Side-chain substitutions in a minibinder against a bacterial ABM domain-containing protein

The target was a bacterial ABM domain-containing protein, with the sequence: MPVTLINVFSVPHTKEAEFVQWWQEVKEHITKQEGFISGKFHTSIKPDSKFNYINVALWENEEVYWKAYEKSVTPMKAKLGELGVEMTPALYHVAFEY

The starting design was a 78-residue minibinder: SEKTLEELIEELARLVREYKEAKRRGDEERAAELAPEVNYAFAEIARWMLRDMQRTGKPPDKEGVARTKELYDIYESN

In silico complex, binder last:
Amino acid sequence: MPVTLINVFSVPHTKEAEFVQWWQEVKEHITKQEGFISGKFHTSIKPDSKFNYINVALWENEEVYWKAYEKSVTPMKAKLGELGVEMTPALYHVAFEY
Amino acid sequence: SEKTLEELIEELARLVREYKEAKRRGDEERAAELAPEVNYAFAEIARWMLRDMQRTGKPPDKEGVARTKELYDIYESN
């Protein structure tokens, strides 16, 4: 059963360009992993939103997502700490559609 | 945005200079007015880079990233 990844980021404004560079590198690697379906990377409409970036993606299941995370994200997490970026990834099922 | 990357970086550089000048002369009220404008200018460059990546399919402009890092270093310096 497919799962929805929602990864919520709080990125210091002064580090946003470096964060975008980080995101591009992660995206290039993680989208090639087994079980990736699709994704949409969002910016907040107001720049001063507490969560100024959100990634929403579809994966075939929970196990393939966390495996891809360990291969593609975990090696690059130290850079996020250096930038002062907080991220909160979690997996969801669709409860209902409307 | 209709602005070019160069125009956005030049605007950021101007705002950083004004902020640093206000801080040097002890004008804390002016510095506080400028800080959110500086933050907005950094954010606009990142949004420009995302739109450009979507349009071109290429990584963000490496020189543009390097220039924003330089302006960050100036902005945060004592």

All structures and changes in binding described here were computed from predicted interfaces, and none was measured.

The first design carried K69R, in the binder's third helix, where Lys69 rested against the target's Glu18. It was level with the starting design by the score, so the start remained the current lead. Arg69 kept the contact and formed a salt bridge with Glu18. Both side chains are long and positively charged, so arginine probably offered little that lysine did not already supply.

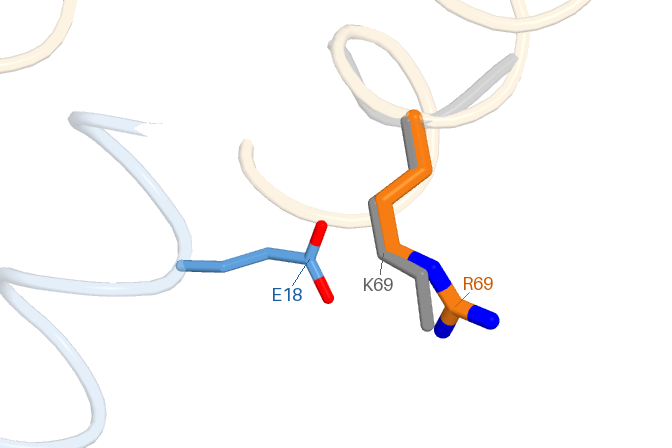
K69R beside the target's Glu18, with the old side chain in gray, the new one in orange and the target in blue. Throughout, dashed lines are the polar contacts of just the one model drawn; only those that persist from model to model count as bonds in the text.

The substitution F42A, in the second helix, replaced a phenylalanine that lay against the target's His13 and Thr14. This design underperformed the current lead in silico. Ala42 only grazed His13 and no longer reached Thr14, which suggested that a methyl group was too small to cover this patch.

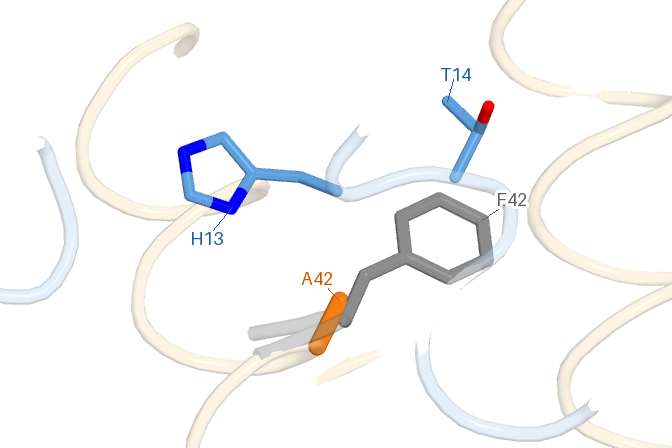
F42A with the target's His13 and Thr14.

Farther along that helix, M53H changed a methionine in contact with the target's Gln24. The design was predicted to bind far more weakly. His53 still met Gln24 and also touched and hydrogen-bonded to the target's Lys27, while the binder's Pro59 lost its contact with Gln24. A rigid, polar ring may have fitted less well than flexible methionine, although the contacts alone did not explain so large a drop.

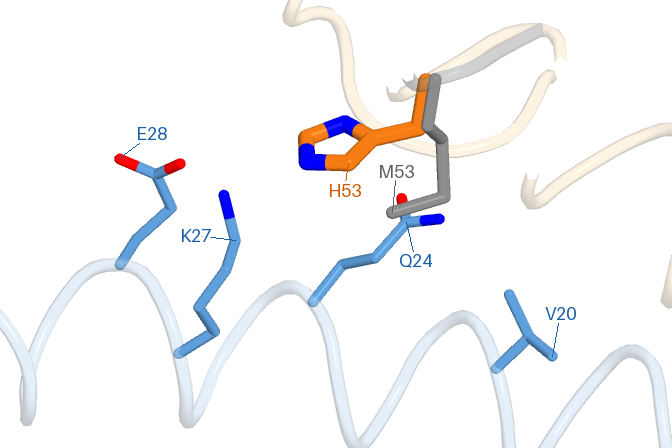
M53H among the target's Val20, Gln24, Lys27 and Glu28.

With K69T, a threonine took the place of the lysine that met the target's Glu18. The result was inferior by the score. Thr69 hardly reached the glutamate. Taken with the arginine variant, this implied that the position needed length, positive charge or both.

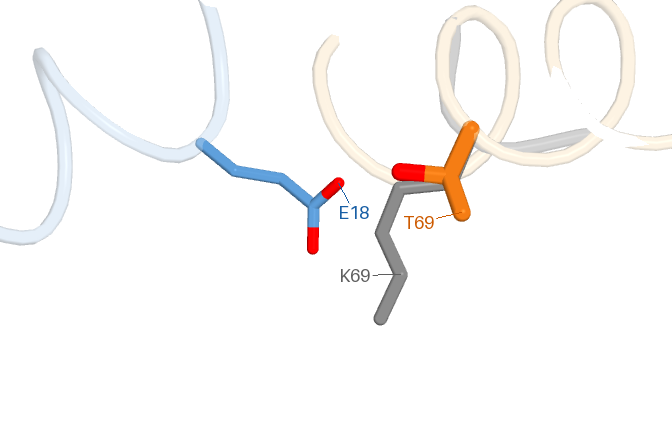
K69T next to the target's Glu18.

P60V altered the loop between the binder's second and third helices, where Pro60 touched the target's Gln21 and Gln24. This design outperformed the start in silico and became the current lead. Val60 touched only Gln21, and the neighbouring Pro59 also left Gln24, but the binder's Val65 gained contacts with the target's Ala17 and Gln21. Proline restricts the backbone, so replacing it may have let the loop and the nearby part of the third helix settle more closely on the target.

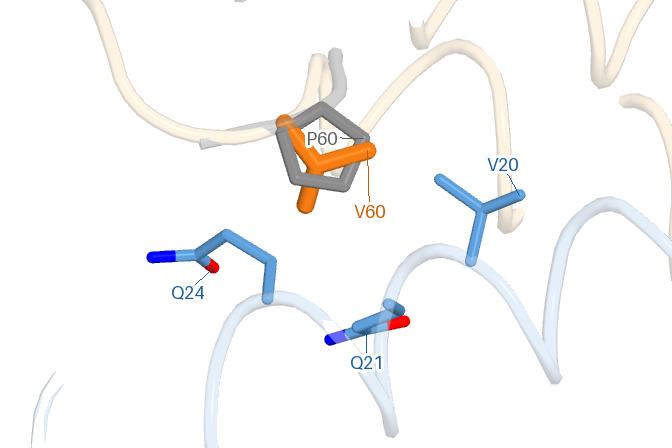
P60V with the target's Val20, Gln21 and Gln24.

On that background, N39D exchanged a second-helix asparagine, which lay against the target's His13, for aspartate. Predicted binding was about the same, and the substitution was not kept. Asp39 made the same contact. The two residues are nearly identical in shape, so size seemed to matter more here than charge.

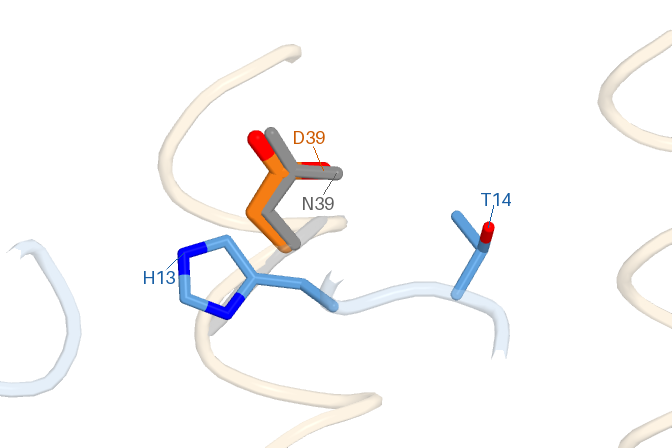
N39D near the target's His13 and Thr14.

F42S+R47F changed two positions in the second helix. Phe42 had covered the target's His13 and Thr14, while Arg47 had lain against the target's Thr43 and Pro47 and hydrogen-bonded to both the backbone and side chain of Ser44. The design was expected to be a weaker binder than the current lead. Ser42 touched His13 and formed hydrogen bonds with its backbone and with the target's Glu16, whereas Phe47 retained only Thr43. Other contacts shifted in both directions. Losing the bonds to Ser44 was a plausible cost, as was the small side chain at position 42, but the effects could not be separated.

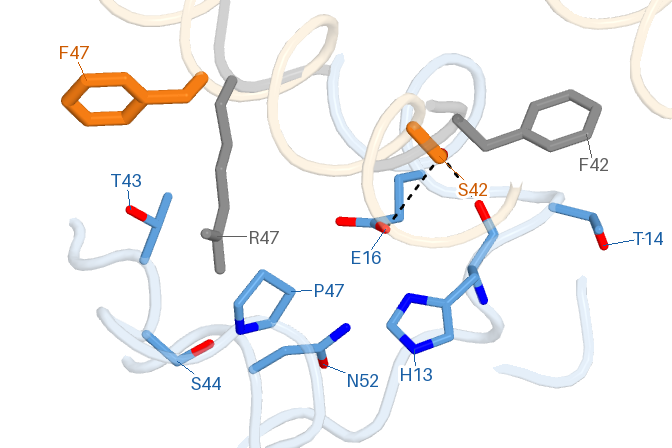
F42S+R47F with target residues including His13, Thr14, Glu16, Thr43, Ser44 and Pro47.

F42N+E44M again replaced the phenylalanine over the target's His13 and Thr14, together with a second-helix glutamate that had no consistent contact with the target. The pair was superior by the score and joined P60V in the current lead. Asn42 preserved the contacts with His13 and Thr14, and Met44 reached the target's Pro47, although the binder's Leu50 lost touch with the target's Tyr53. Asparagine was apparently large enough to span its patch, and methionine offered a nonpolar surface to the proline ring. Neither substitution was tested alone, so the gain belonged to the pair.

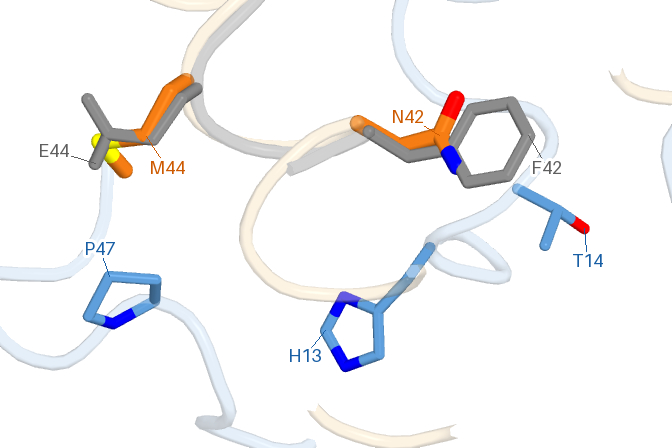
F42N+E44M with the target's His13, Thr14 and Pro47.

N39G removed the side chain with which Asn39 touched the target's His13. The design was predicted to bind more weakly. Gly39 scarcely met His13, and the binder's Met49 lost the target's Ala17, even as Asn42 gained hydrogen bonds to the target backbone at Thr14, Glu16 and Ala17. The lost packing and glycine's tendency to loosen a helix probably outweighed those bonds.

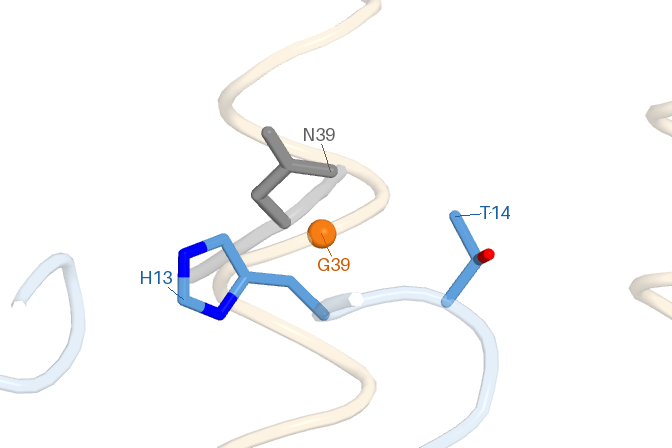
N39G beside the target's His13 and Thr14.

In R47W, tryptophan replaced the arginine that contacted the target's Thr43 and Pro47 and hydrogen-bonded to Ser44. In silico, this design underperformed the current lead. Trp47 spread across the target's Thr43, Ser44, Pro47 and Tyr53 and formed a hydrogen bond with Tyr53. However, the bonds to Ser44 disappeared, and the binder's Met44 came away from Pro47. Broad aromatic contact seemed a poor exchange for the specific polar interactions of arginine.

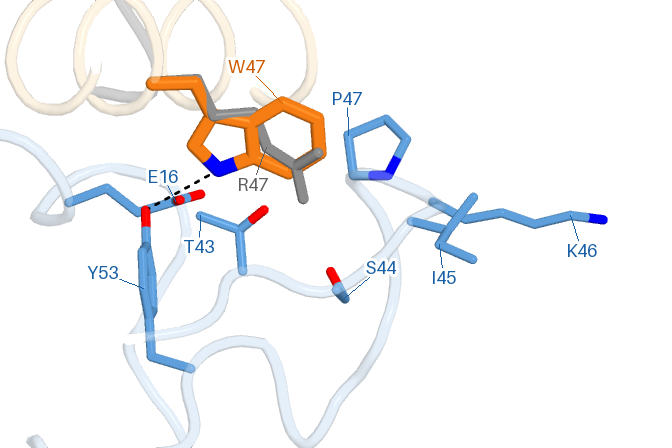
R47W with the target's Glu16, Tyr53 and the stretch from Thr43 to Pro47.

R47I put a branched, nonpolar residue in place of the same arginine, beside the target's Thr43, Ser44 and Pro47. It was far inferior by the score. Ile47 reached only Thr43, while the binder's Met44 lost Pro47 and its Leu50 lost the target's Trp23. The isoleucine side chain cannot form hydrogen bonds and covers less surface than tryptophan, which may explain the heavier penalty.

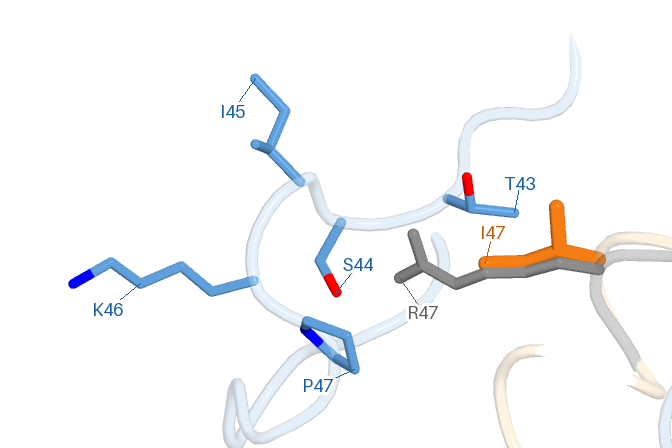
R47I alongside target residues Thr43 to Pro47.

R47L+L50Y combined a leucine in place of the arginine bonded to the target's Ser44 with a tyrosine in place of Leu50, which sat against the target's Val20, Trp23 and Phe41. This design was expected to be a much weaker binder. It could not be placed reliably on the target, so no new contacts could be described. Leucine lacks arginine's hydrogen-bonding group, and tyrosine may have crowded the hydrophobic patch, but the share of each was unknown.

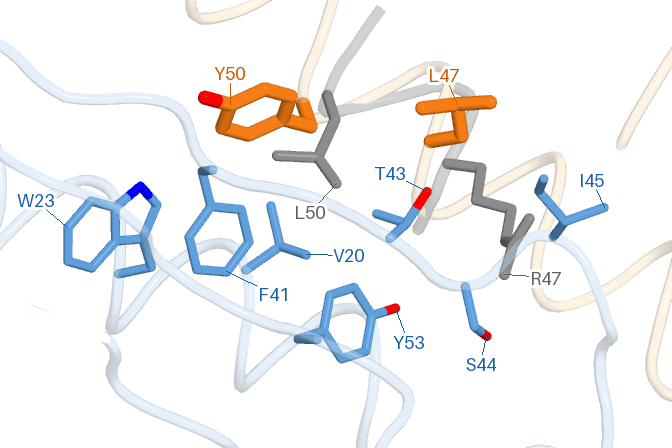
R47L+L50Y with target residues including Val20, Trp23, Phe41, Thr43 and Ser44.

N42K introduced a lysine where the binder's Asn42 touched the target's His13 and Thr14. The design underperformed by a wide margin in silico. Its modelled position on the target was too uncertain to interpret. A long, positively charged side chain may have been hard to accommodate in this part of the interface, though no contacts were available to support that idea.

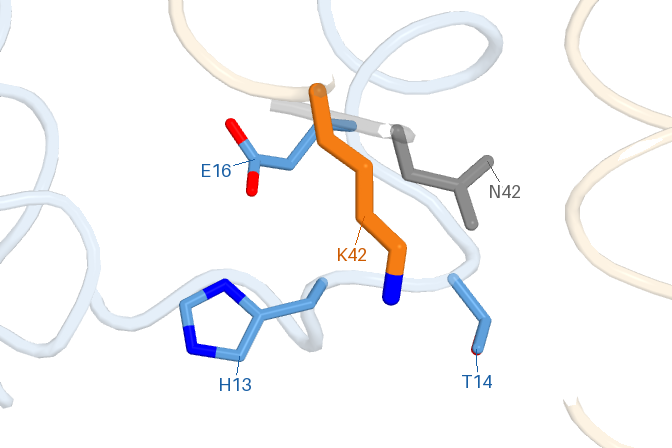
N42K with the target's His13, Thr14 and Glu16.

M53E placed a negative charge where Met53 lay against the target's Gln24. Binding was predicted to be weaker than for the current lead. Glu53 kept that contact, hydrogen-bonded to Gln24 and formed a salt bridge with the target's Lys27, but it also sat close to the target's Glu28. Meanwhile the binder's Leu50 lost the target's Trp23. Repulsion from Glu28 may have offset the new bonds, and as with histidine, a polar residue did not make up for methionine.

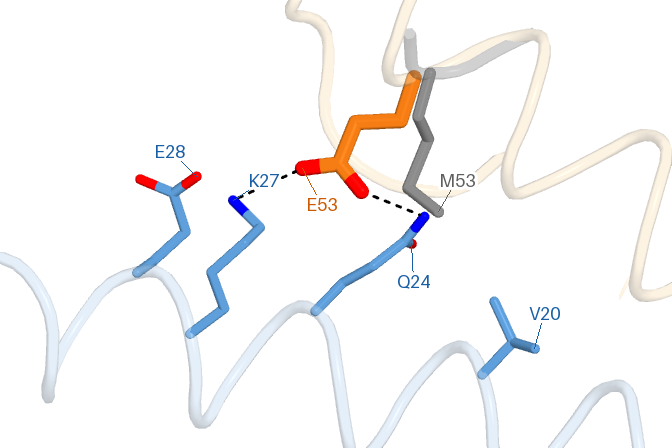
M53E among the target's Val20, Gln24, Lys27 and Glu28.

Y72A trimmed a third-helix tyrosine that leaned on the target's Thr14 and Lys15. The design was predicted to bind more tightly and became the current lead. Ala72 touched only Thr14, and the binder's Asn42 lost its contact with that residue. A helical turn away from Ala72, however, the binder's Glu76 now touched and hydrogen-bonded to Thr14 and formed a salt bridge with Lys15. The bulky ring had probably kept Glu76 from these partners, so the benefit appeared to come through a neighbour.

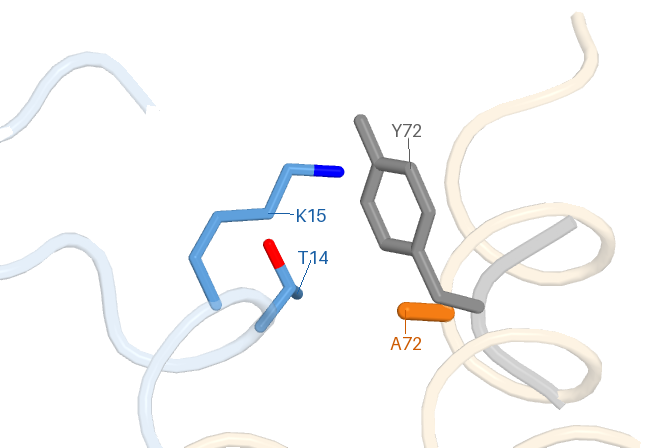
Y72A facing the target's Thr14 and Lys15.

M49I+D73P changed Met49, which contacted the target's Ala17 from the second helix, and Asp73, which only brushed the target's Lys15 from the third. By the score, the design was far inferior to the current lead. Ile49 made only glancing contact with the target's Ala17 and Val20, Pro73 had no stable partner, and the binder's Glu76 lost its hold on the target's Thr14. Proline may have distorted the helix carrying Glu76, and isoleucine may have lacked methionine's reach, but neither effect was isolated.

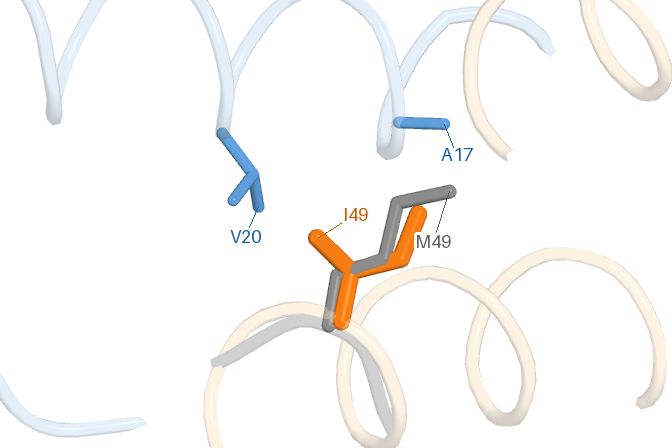
M49I with the target's Ala17 and Val20.

Y75F removed the hydroxyl from a third-helix tyrosine that rested on the target's Thr14. The design performed about equally in silico, and the current lead kept its tyrosine. Phe75 met Thr14 too, suggesting that the ring provided the contact and the hydroxyl added little.

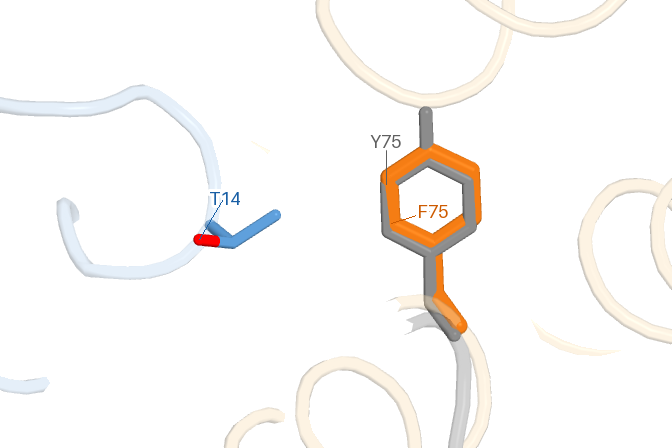
Y75F next to the target's Thr14.

A46I enlarged a second-helix alanine that sat against the target's Glu16. This design was expected to be a far weaker binder. Ile46 touched the target's Glu16, Ala17 and Val20, and the binder's Asn42 traded its packing against the target's His13 for a hydrogen bond to that residue's backbone. The binder's Ala43 gained contact with the target's Pro47, but Met49 lost Ala17 and Leu50 lost the target's Phe41. The larger side chain probably acted as a wedge where the two proteins needed to lie close.

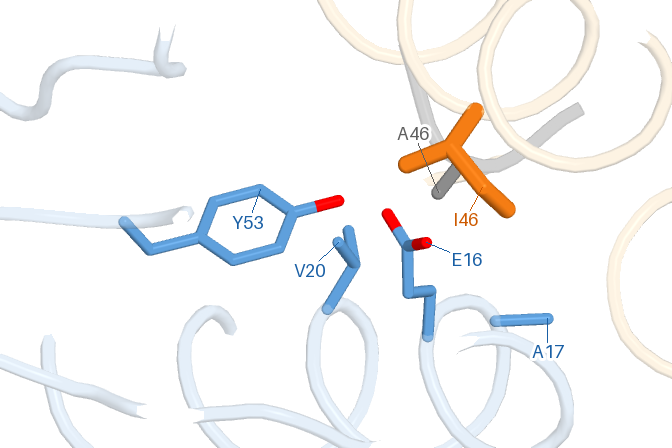
A46I with the target's Glu16, Ala17, Val20 and Tyr53.

The best design overall carried F42N+E44M+P60V+Y72A. Its interface was modelled with confidence, and it was predicted to bind far more tightly than the start. Its sequence was: SEKTLEELIEELARLVREYKEAKRRGDEERAAELAPEVNYANAMIARWMLRDMQRTGKPVDKEGVARTKELADIYESN

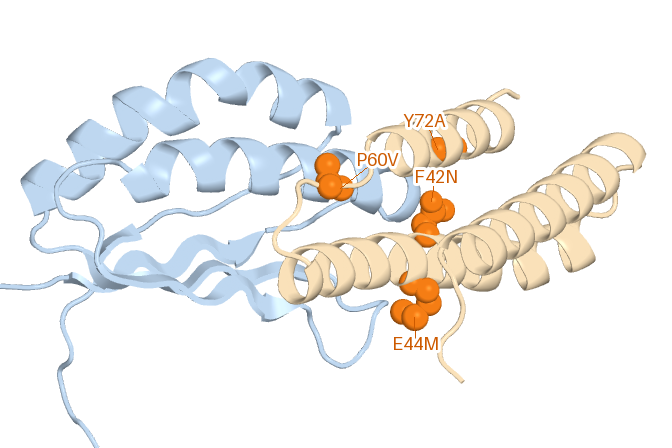
The whole final complex, with the target in pale blue, the binder in pale orange and the side chains that differ from the start as orange spheres.

Along the binder's second helix, the predictions favored arginine at position 47, hydrogen-bonded to the target's Ser44, and every design that replaced it did worse. They favored a small alanine at 46 against the target's Glu16 and methionine over histidine or glutamate at 53, beside the target's Gln24. The best design also kept Leu50 on the target's Val20, Trp23 and Phe41, and Met49 on its Ala17, although those positions were varied only in pairs. Near the target's His13, asparagine or aspartate served at 39, and asparagine at 42 was favored together with a methionine at 44 that reached the target's Pro47.

In the binder's loop and third helix, the predictions favored valine at 60 against the target's Gln21 and a long, positive side chain at 69 facing its Glu18. Alanine at 72 was preferred, apparently leaving room for the binder's Glu76 to engage the target's Thr14 and Lys15, and either tyrosine or phenylalanine served at 75. They disfavored glycine at 39, alanine or lysine at 42, bulk at 46, nonpolar or aromatic residues at 47, threonine at 69 and, less certainly, proline within the third helix. Added hydrogen bonds and salt bridges were no guarantee of a predicted gain, especially when neighbouring packing was lost.